# Fitting a helical minibinder to a fish galectin

How do you hold on to a protein surface made mostly of β-strands? The site we are looking at mixes nonpolar patches with exposed backbone, and both acidic and basic side chains lie around them. A binder has to cover the greasy parts while accommodating the polar groups next door.

Our target is a galectin from a ray-finned fish (Actinopterygii): MAEIEQPTENGLYVGVIKGGLKPAMRLIVMGIVDPQPRSISMNLTCNSNEEEKDVGLQVLVNFLDRTVIRNSKVSGTWGKEEKSIPYFPFAGGEPFKMEIFCEHQQFRILVDGQPLCGFTHRIKELQSINVLQISGDMRLTKVA

We start from this 88-residue minibinder: SKEVLDEIKAFLRKNPQFALQMNIIEHIEKKGLNSDEVMAKAKEALELLKAGRFDEAFEAFDQLFEIVIKIPLERREKKEKKEKKKKQ

Predicted starting complex, target first:
């Protein structure tokens, strides 16, 4: 079970994953989308002494074009965006539960118990991915 | 009812470890959610807060929000069944 710290700034939640990610871990994000949302961002990052932190997974929800973009950032460079989803699971003013399962070869993402997408690991040293950041047009109710 | 939710909010304001759970209660109020299932779980959470059983209160709030999430999902499922019937 990941250990999550309280938010450090207005509008940004930052949680530490002690020991980093391991296969079989599940991250849970619950919240309520703002009534007139533009975007929500969820980042799994590597806490390092480099200026540009690597990002093992970014999930960027865009309400204006109804996309959920997944990507990674390695050595300051964003990779190829993955956009394919079977449905857009978020709505303004509505609650949601997102689960991010860390598997051996991929992240697997569910929203409200239904599969949404996967993302093959690009940063394969999973234990280096040790910070969860959440920001955007929502109010959190649980992070675990 | 409103009295239960107001009492919960009073407890949460005094206990900052429950800052996220305040968002659950405000949502229930804003949406006017008052089904028997919602209110029974809210009352359970309140009684646990009153007893100082905070770990159990966190679990009750998780369960309360799980109930809250299901309301929109169940509404969507009923609408889809209705539309399929009309197409027959």
């Amino acid at each position: 079970m990941a250990e999550i710290e309280q938010p450090t700034e207005n509008g940004l939640y930052v949680g530490v994953i002690k020991g980093g990610l391991k296969p079989a871990m599940r991250l849970i994000v619950m919240g309520i989308v703002d009534p007139q949302p533009r975007s929500i961002s969820m980042n799994l990052t590597c806490n390092s002494n480099e200026e540009e932190k690597d990002v093992g997974l970014q999930v960027l929800v865009n309400f204006l074009d109804r996309t959920v973009i997944r990507n990674s950032k390695v050595s300051g460079t964003w990779g190829k965006e993955e956009k394919s989803i079977p449905y857009f699971p978020f709505a303004g003013g509505e609650p949601f539960k997102m689960e991010i399962f860390c598997e051996h070869q991929q992240f697997r993402i569910l929203v409200d118990g239904q599969p949404l997408c996967g993302f093959t690991h690009r940063i394969k040293e999973l234990q280096s991915i040790n910070v969860l950041q959440i920001s955007g047009d929502m109010r959190l109710t649980k992070v675990a | 009812s409103k009295e239960v939710l107001d009492e919960i909010k009073a407890f949460l304001r005094k206990n900052p470890q429950f800052a996220l759970q305040m968002n659950i209660i405000e949502h229930i109020e804003k949406k006017g959610l008052n089904s028997d299932e919602v209110m029974a779980k809210a009352k359970e959470a309140l009684e646990l807060l009153k007893a100082g059983r905070f770990d159990e209160a966190f679990e009750a709030f998780d369960q309360l929000f799980e109930i809250v999430i299901k309301i929109p999902l169940e509404r969507r499922e009923k609408k889809e069944k209705k539309e399929k019937k009309k197409k027959q």

All structures and binding effects here are model predictions, and experiments might disagree.

The binder presents two helices. Helix 2 lies against target residues R139 to T141 and I32, while helix 4 crosses target M30 to I32 and E94 to K97, also reaching K142 and D112. Each step makes replacements in the incumbent, the best design so far. The replaced residue is always the binder's, and what it touches is the target's.

## Step 1: D62V, F65R, I69R

We begin on helix 4. D62 forms a salt bridge with target K142, F65 covers M30, G31, I32, P95 and T141, and I69 rests on P95, F96 and K97. When D62V, F65R and I69R enter the starting design, predicted binding declines sharply.

No reliable pose emerges, so we have no new contacts to inspect. Removing an acid and adding two arginines near the target's lysines is plausibly unfavorable. We keep the starting design.

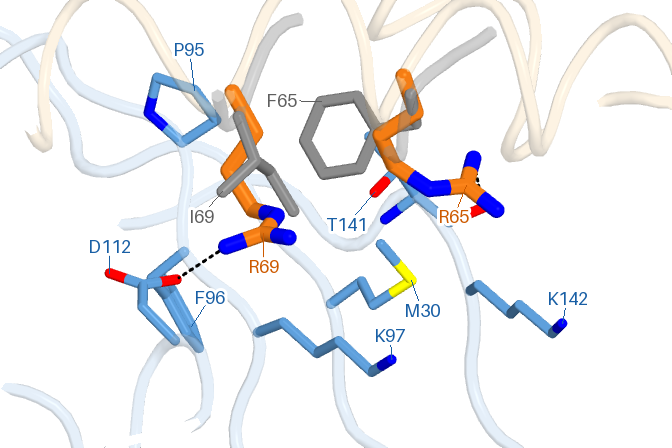
F65R and I69R near target M30, P95 and K97, with old side chains gray, new ones orange and target residues blue. Throughout, dashed lines are the polar contacts of just the one model drawn; the text follows the consensus of the predictions, so the two can differ.

## Step 2: L73K

Farther along helix 4, L73 leans on target D112. The predicted effect of L73K is that binding gets stronger.

The lysine hydrogen-bonds to the backbone of D112, and binder L20 picks up target K142. A flexible, positive side chain probably suits this acidic loop better than leucine does. This becomes the incumbent.

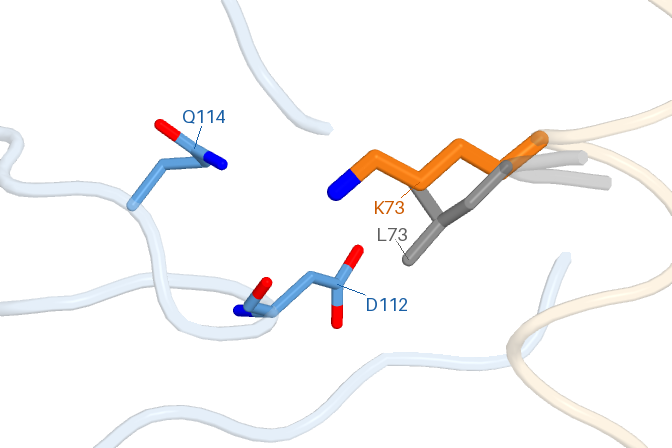
L73K beside target D112 and Q114.

## Step 3: S35E, F65H, P72G

S35 sits in a loop with no lasting target contact. F65 covers the patch around target M30 and T141, and P72 meets E94. The predicted verdict on S35E, F65H and P72G together: beneficial.

H65 still lies on M30, G31 and T141, and adds hydrogen bonds to T141 and the F96 backbone. E35 makes no steady contact and G72 only grazes E94, but binder K31 and R76 now engage that glutamate. A smaller, polar ring may fit better, and removing proline may relax the helix, though this step cannot separate them. All three carry forward.

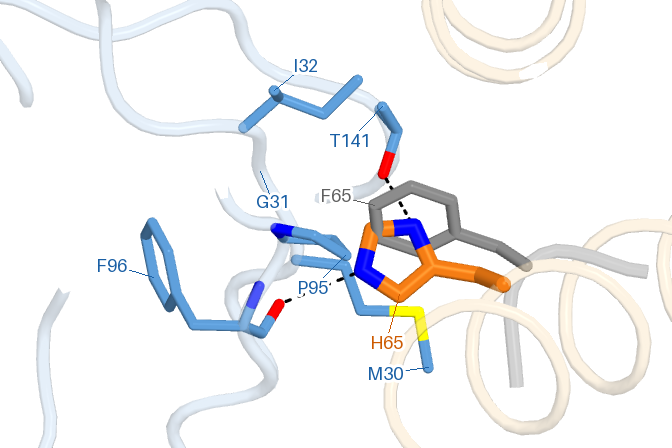
F65H among target M30, G31, F96 and T141.

## Step 4: N23E, H65Q

N23, on helix 2, hydrogen-bonds to the backbone of target L140, and H65 bonds to F96 and T141. With N23E and H65Q in the incumbent, modelled binding declines steeply.

E23 trades its backbone bond for a salt bridge with R139. Q65 keeps the T141 bond but switches from the F96 backbone to that of G31. These contacts look reasonable, so the original geometry may matter more than polarity alone. We keep neither replacement.

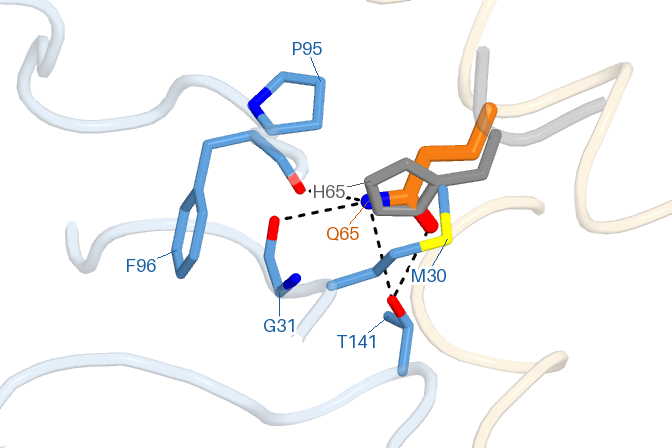
H65Q near target G31, F96 and T141.

## Step 5: L20D, N23F

On helix 2, L20 nestles against target L140 and T141, a turn from N23 and its bond to L140. The predicted effect of L20D with N23F is that binding gets weaker.

D20 retains only T141, while F23 lies on R139 and T141 without a hydrogen bond. Both lose L140, a plausible source of the cost. The incumbent stays.

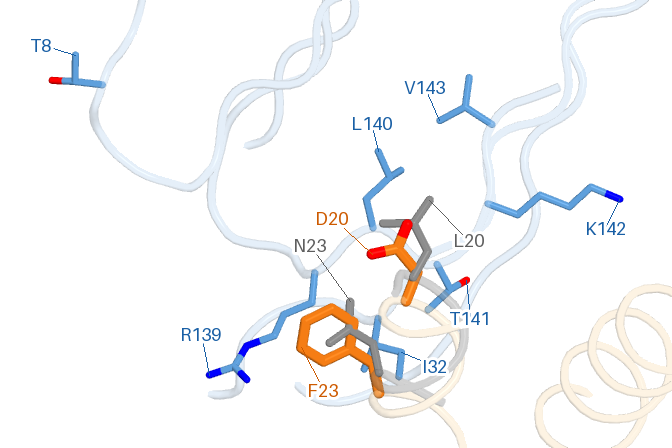
L20D and N23F beside target R139, L140 and T141.

## Step 6: K30A, V68A

Binder K30, on helix 2, just brushes target P35, and V68, on helix 4, brushes P95. The computed verdict on K30A with V68A: beneficial.

A30 has no steady contact, A68 still only skims P95, and binder E66 gains target M30. That hardly explains the improvement, although alanine's liking for helices could contribute. Both replacements join the incumbent.

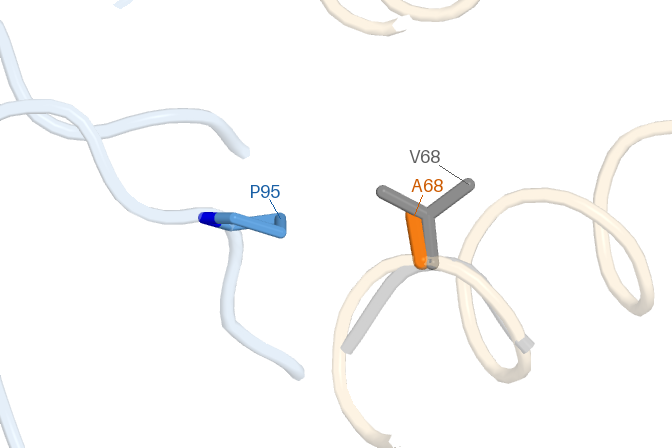
V68A next to target P95.

## Step 7: Q21S, N23Y, H27N

On helix 2, Q21 and N23 bond to the backbones of target T141 and L140 respectively, while H27 covers I32 and P95. When Q21S, N23Y and H27N are introduced, predicted binding declines.

S21 falls out of contact and Y23 merely rests on R139. N27 keeps I32 and finds the G93 backbone, but binder E26 and K73 lose salt bridges to target R139 and D112. A loosened grip on the target's strand is a likely cause. We set these aside.

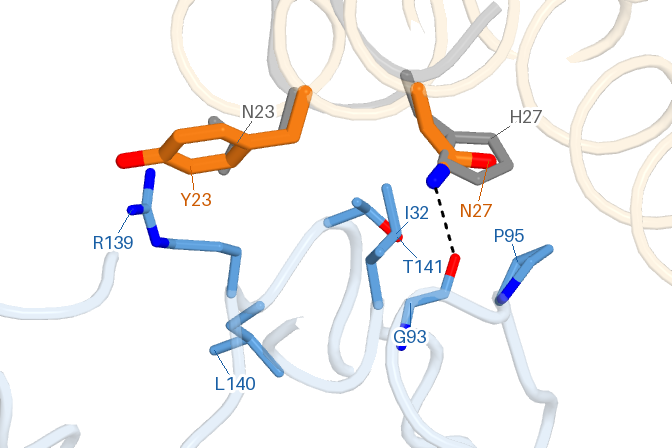
N23Y and H27N near target I32, G93 and R139.

## Step 8: L5I

L5 belongs to helix 1 and has no regular contact with the target. After L5I, predicted binding is neither stronger nor weaker.

Isoleucine makes no contact either, as we might expect of a conservative change away from the interface. The incumbent keeps leucine.

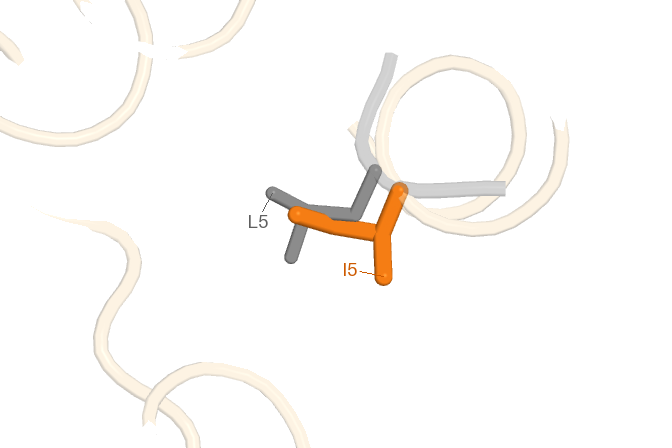
L5I, with no target residue close enough to draw.

## Step 9: A19M, L20F, Q21L

Back on helix 2, A19 has no steady partner, L20 touches target P7, L140 and T141, and Q21 bonds to the T141 backbone. The predicted verdict on A19M, L20F and Q21L: detrimental.

M19 and L21 hold no contact, and F20 keeps only T141. The added hydrophobic bulk apparently cannot make up for leucine's fit and glutamine's hydrogen bond. None carries forward.

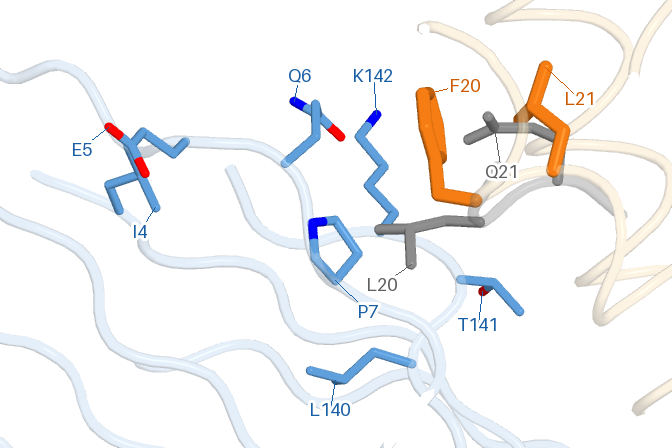
L20F and Q21L near target P7, L140 and T141.

## Step 10: H65G, I69Y, R76N

H65 sits between target M30 and P95, bonding to F96 and T141. I69 spans P95 to K97 and D112, and R76 pairs with E94. Once H65G, I69Y and R76N go in, modelled binding declines sharply.

G65 scarcely reaches M30. Y69 spreads onto M30 and bonds to D112, while N76 reduces the E94 salt bridge to a hydrogen bond. Emptying the central position probably hurts, though the blame may be shared. The incumbent stands.

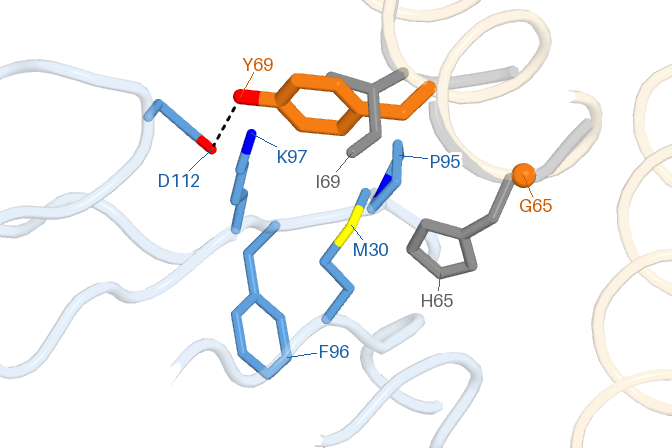
H65G and I69Y near target M30, P95 and D112, with the old binder laid onto the new pose.

## Step 11: I69W, K73N

I69 lies along target P95, F96 and K97, and it also touches D112, with which K73 now forms a salt bridge. I69W and K73N together are expected to weaken binding.

W69 hydrogen-bonds to D112 and keeps P95, but leaves F96 and K97. N73 loses touch with the target. The new bond seems poor compensation for the lost packing and charge pair, and we keep the incumbent.

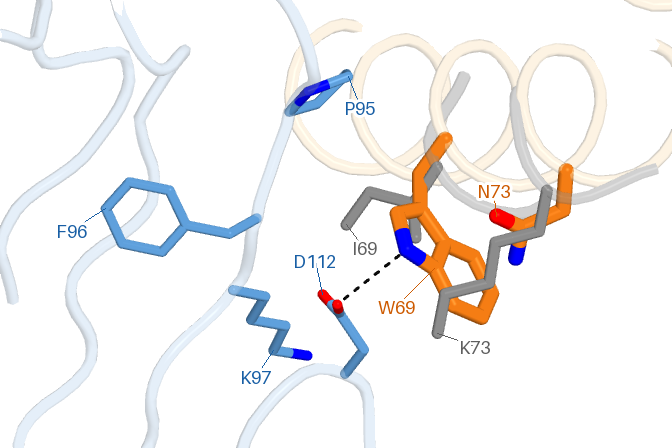
I69W and K73N beside target P95, K97 and D112.

## Step 12: D62E, E66D

Two acids on helix 4 face target lysines: D62 pairs with K142, and E66 with K97 while touching M30. The computed verdict on D62E with E66D: inconsequential.

Both salt bridges survive, and the M30 contact passes from position 66 to 62. Charge appears to matter more than exact length here. The incumbent is unchanged.

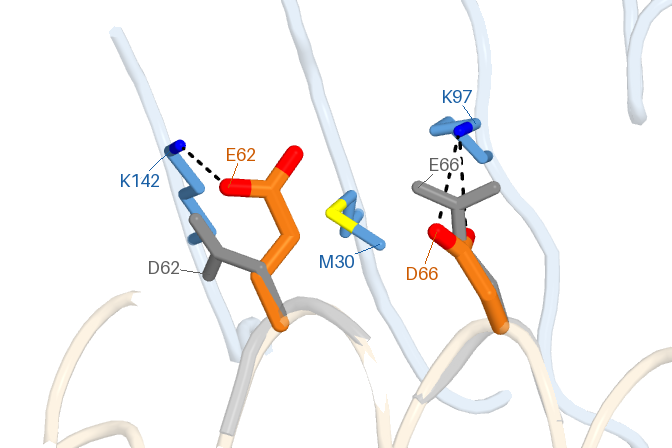
D62E and E66D with target M30, K97 and K142.

## Step 13: E3G, K84R, Q88N

E3, K84 and Q88 lie near the binder's ends, and none holds a target contact. When E3G, K84R and Q88N are introduced, predicted binding holds steady.

The new residues also stay clear of the interface, which presumably explains the indifference. We do not adopt them.

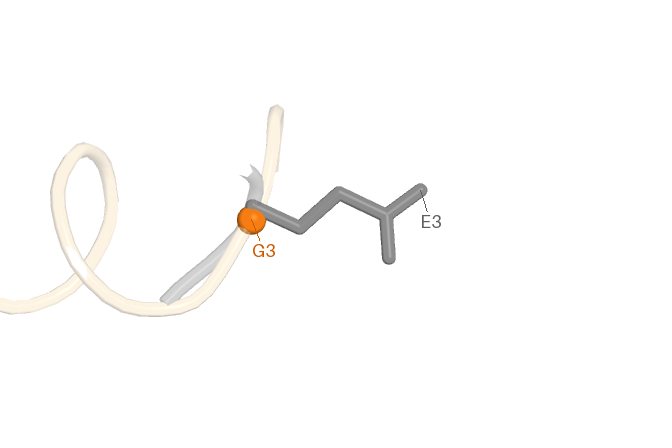
E3G, with no target residue near enough to show.

## Step 14: N23M

N23 rests on target R139 and bonds to the L140 backbone. The expected effect of N23M alone is that binding gets weaker.

Methionine touches R139 and T141 but cannot supply that bond, and binder L20 loses L140 too. The glutamate, phenylalanine and tyrosine variants also lacked the bond, and this isolated change strengthens the inference that it matters. Asparagine stays.

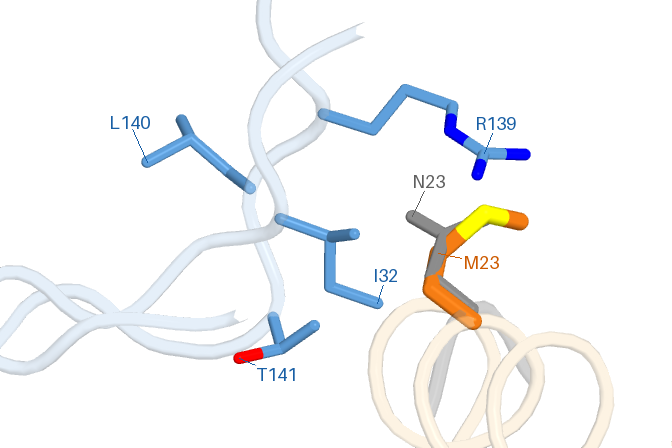
N23M beside target R139, L140 and T141.

## Step 15: H65F

H65 touches target M30, G31 and P95 and bonds to F96 and T141. H65F restores the starting residue, and the predicted verdict is strongly detrimental.

Phenylalanine covers the same patch plus I32, but makes neither hydrogen bond, and binder Q21 loses its bond to target T141. The larger, nonpolar ring may crowd these polar groups without satisfying them. This suggests that F65H contributed in step 3, and we keep histidine.

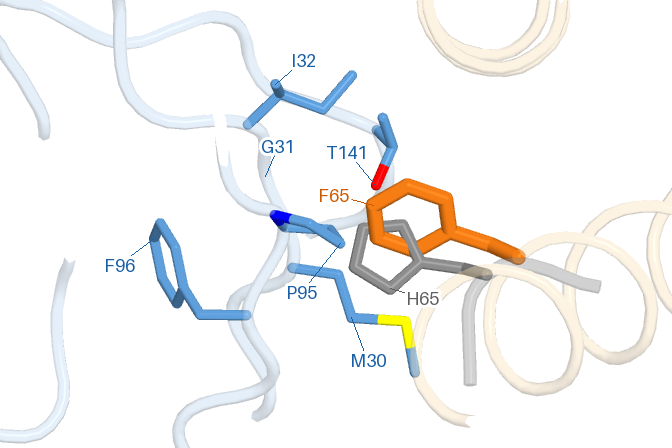
H65F among target M30, I32, F96 and T141.

## Step 16: I69K, G72R

I69 covers target P95 to K97 and D112, while G72 only grazes E94. With I69K and G72R in place, modelled binding declines.

K69 forms a salt bridge with D112, and R72 with E94. However, position 69 leaves F96 and K97, and binder K31 and E66 lose their bridges to target E94 and K97. The new pairs seem to displace existing ones, so the incumbent remains.

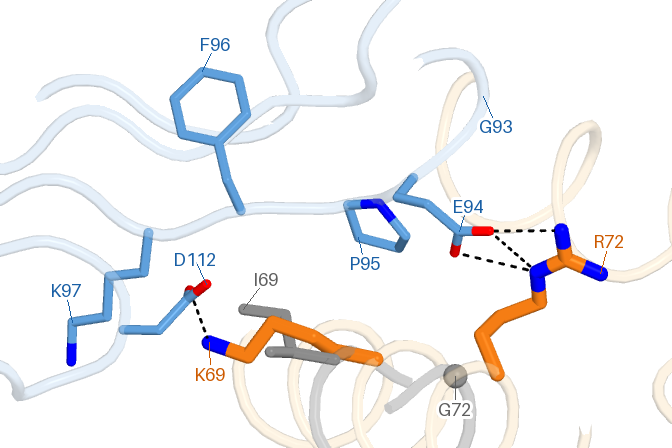
I69K and G72R near target E94, K97 and D112.

## Step 17: H65V

We return to H65, on the target's M30 patch with its bonds to F96 and T141. H65V is expected to leave binding about as strong as before.

Valine touches only M30 and T141, with no hydrogen bonds, so histidine's bonds are evidently dispensable. Perhaps a compact side chain avoids the crowding we suspected with phenylalanine, though the contacts do not settle it. The incumbent retains histidine.

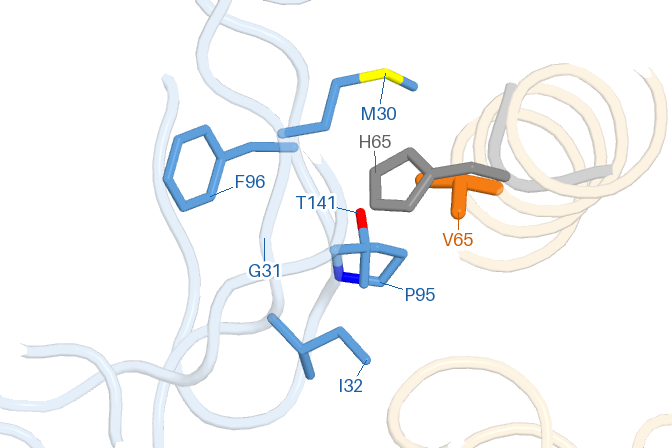
H65V near target M30, F96 and T141.

## Step 18: L20W, E26W, H65Y

L20 touches target P7, L140 and T141, E26 pairs with R139, and H65 occupies the patch by M30. The computed verdict on L20W, E26W and H65Y: detrimental.

W20 reaches from Y13 to the L140–V143 stretch, and Y65 bonds to the backbones of G31 and F96. W26, though, gives up the salt bridge and hardly meets R139. That loss, or the combined bulk, may outweigh the wider contact. We keep the incumbent.

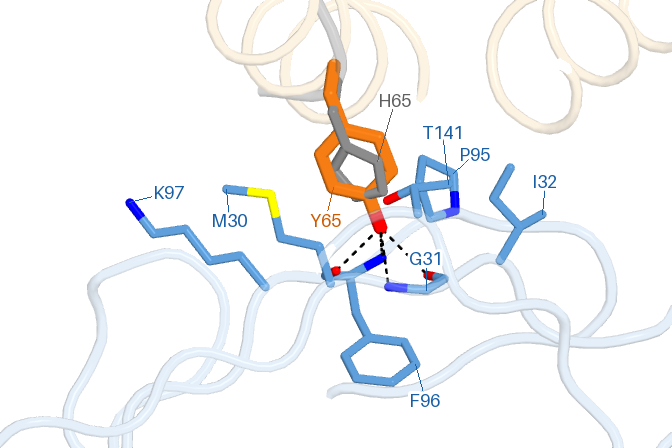
H65Y among target M30, G31, F96 and T141.

## What this target wants from a binder

The best design comes from step 6 and carries K30A, S35E, F65H, V68A, P72G and L73K. Its modelled interface is confident, and it is predicted to bind far better than the start.

Here is its sequence: SKEVLDEIKAFLRKNPQFALQMNIIEHIEAKGLNEDEVMAKAKEALELLKAGRFDEAFEAFDQLHEIAIKIGKERREKKEKKEKKKKQ

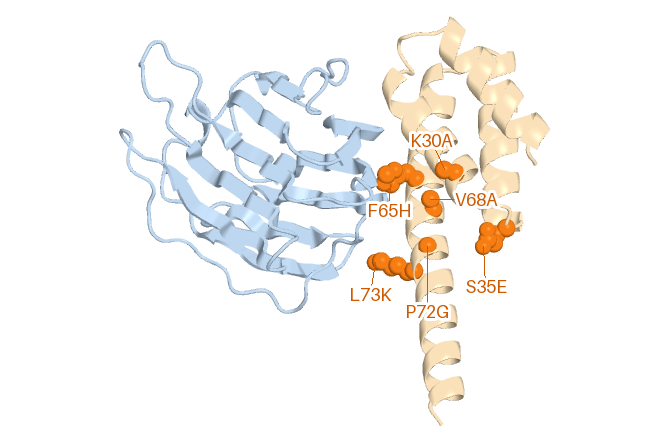
The final complex, with the target pale blue, the binder pale orange and side chains that differ from the start as orange spheres.

At the center, the predictions favor a modestly sized residue at binder position 65, against target M30 and T141. Histidine and valine both serve, whereas phenylalanine is costly. Next to it they favor isoleucine at 69, lying along target P95 to K97, although its alternatives were only tried alongside other replacements.

On helix 2, they favor N23 bonded to the target's L140 backbone. With less isolated evidence, they also favor L20 against target P7 and L140, Q21 bonded to the T141 backbone, and H27 over I32 and P95.

Around the rim, the favored design matches charges. Binder acids at 26, 62 and 66 face target R139, K142 and K97, while binder bases at 31 and 76 face E94 and lysine at 73 faces D112.

The predictions argue against trading backbone hydrogen bonds for hydrophobic bulk, crowding or emptying position 65, and adding charges that compete with existing pairs. On this surface, they favor a close fit over simply touching more of the target.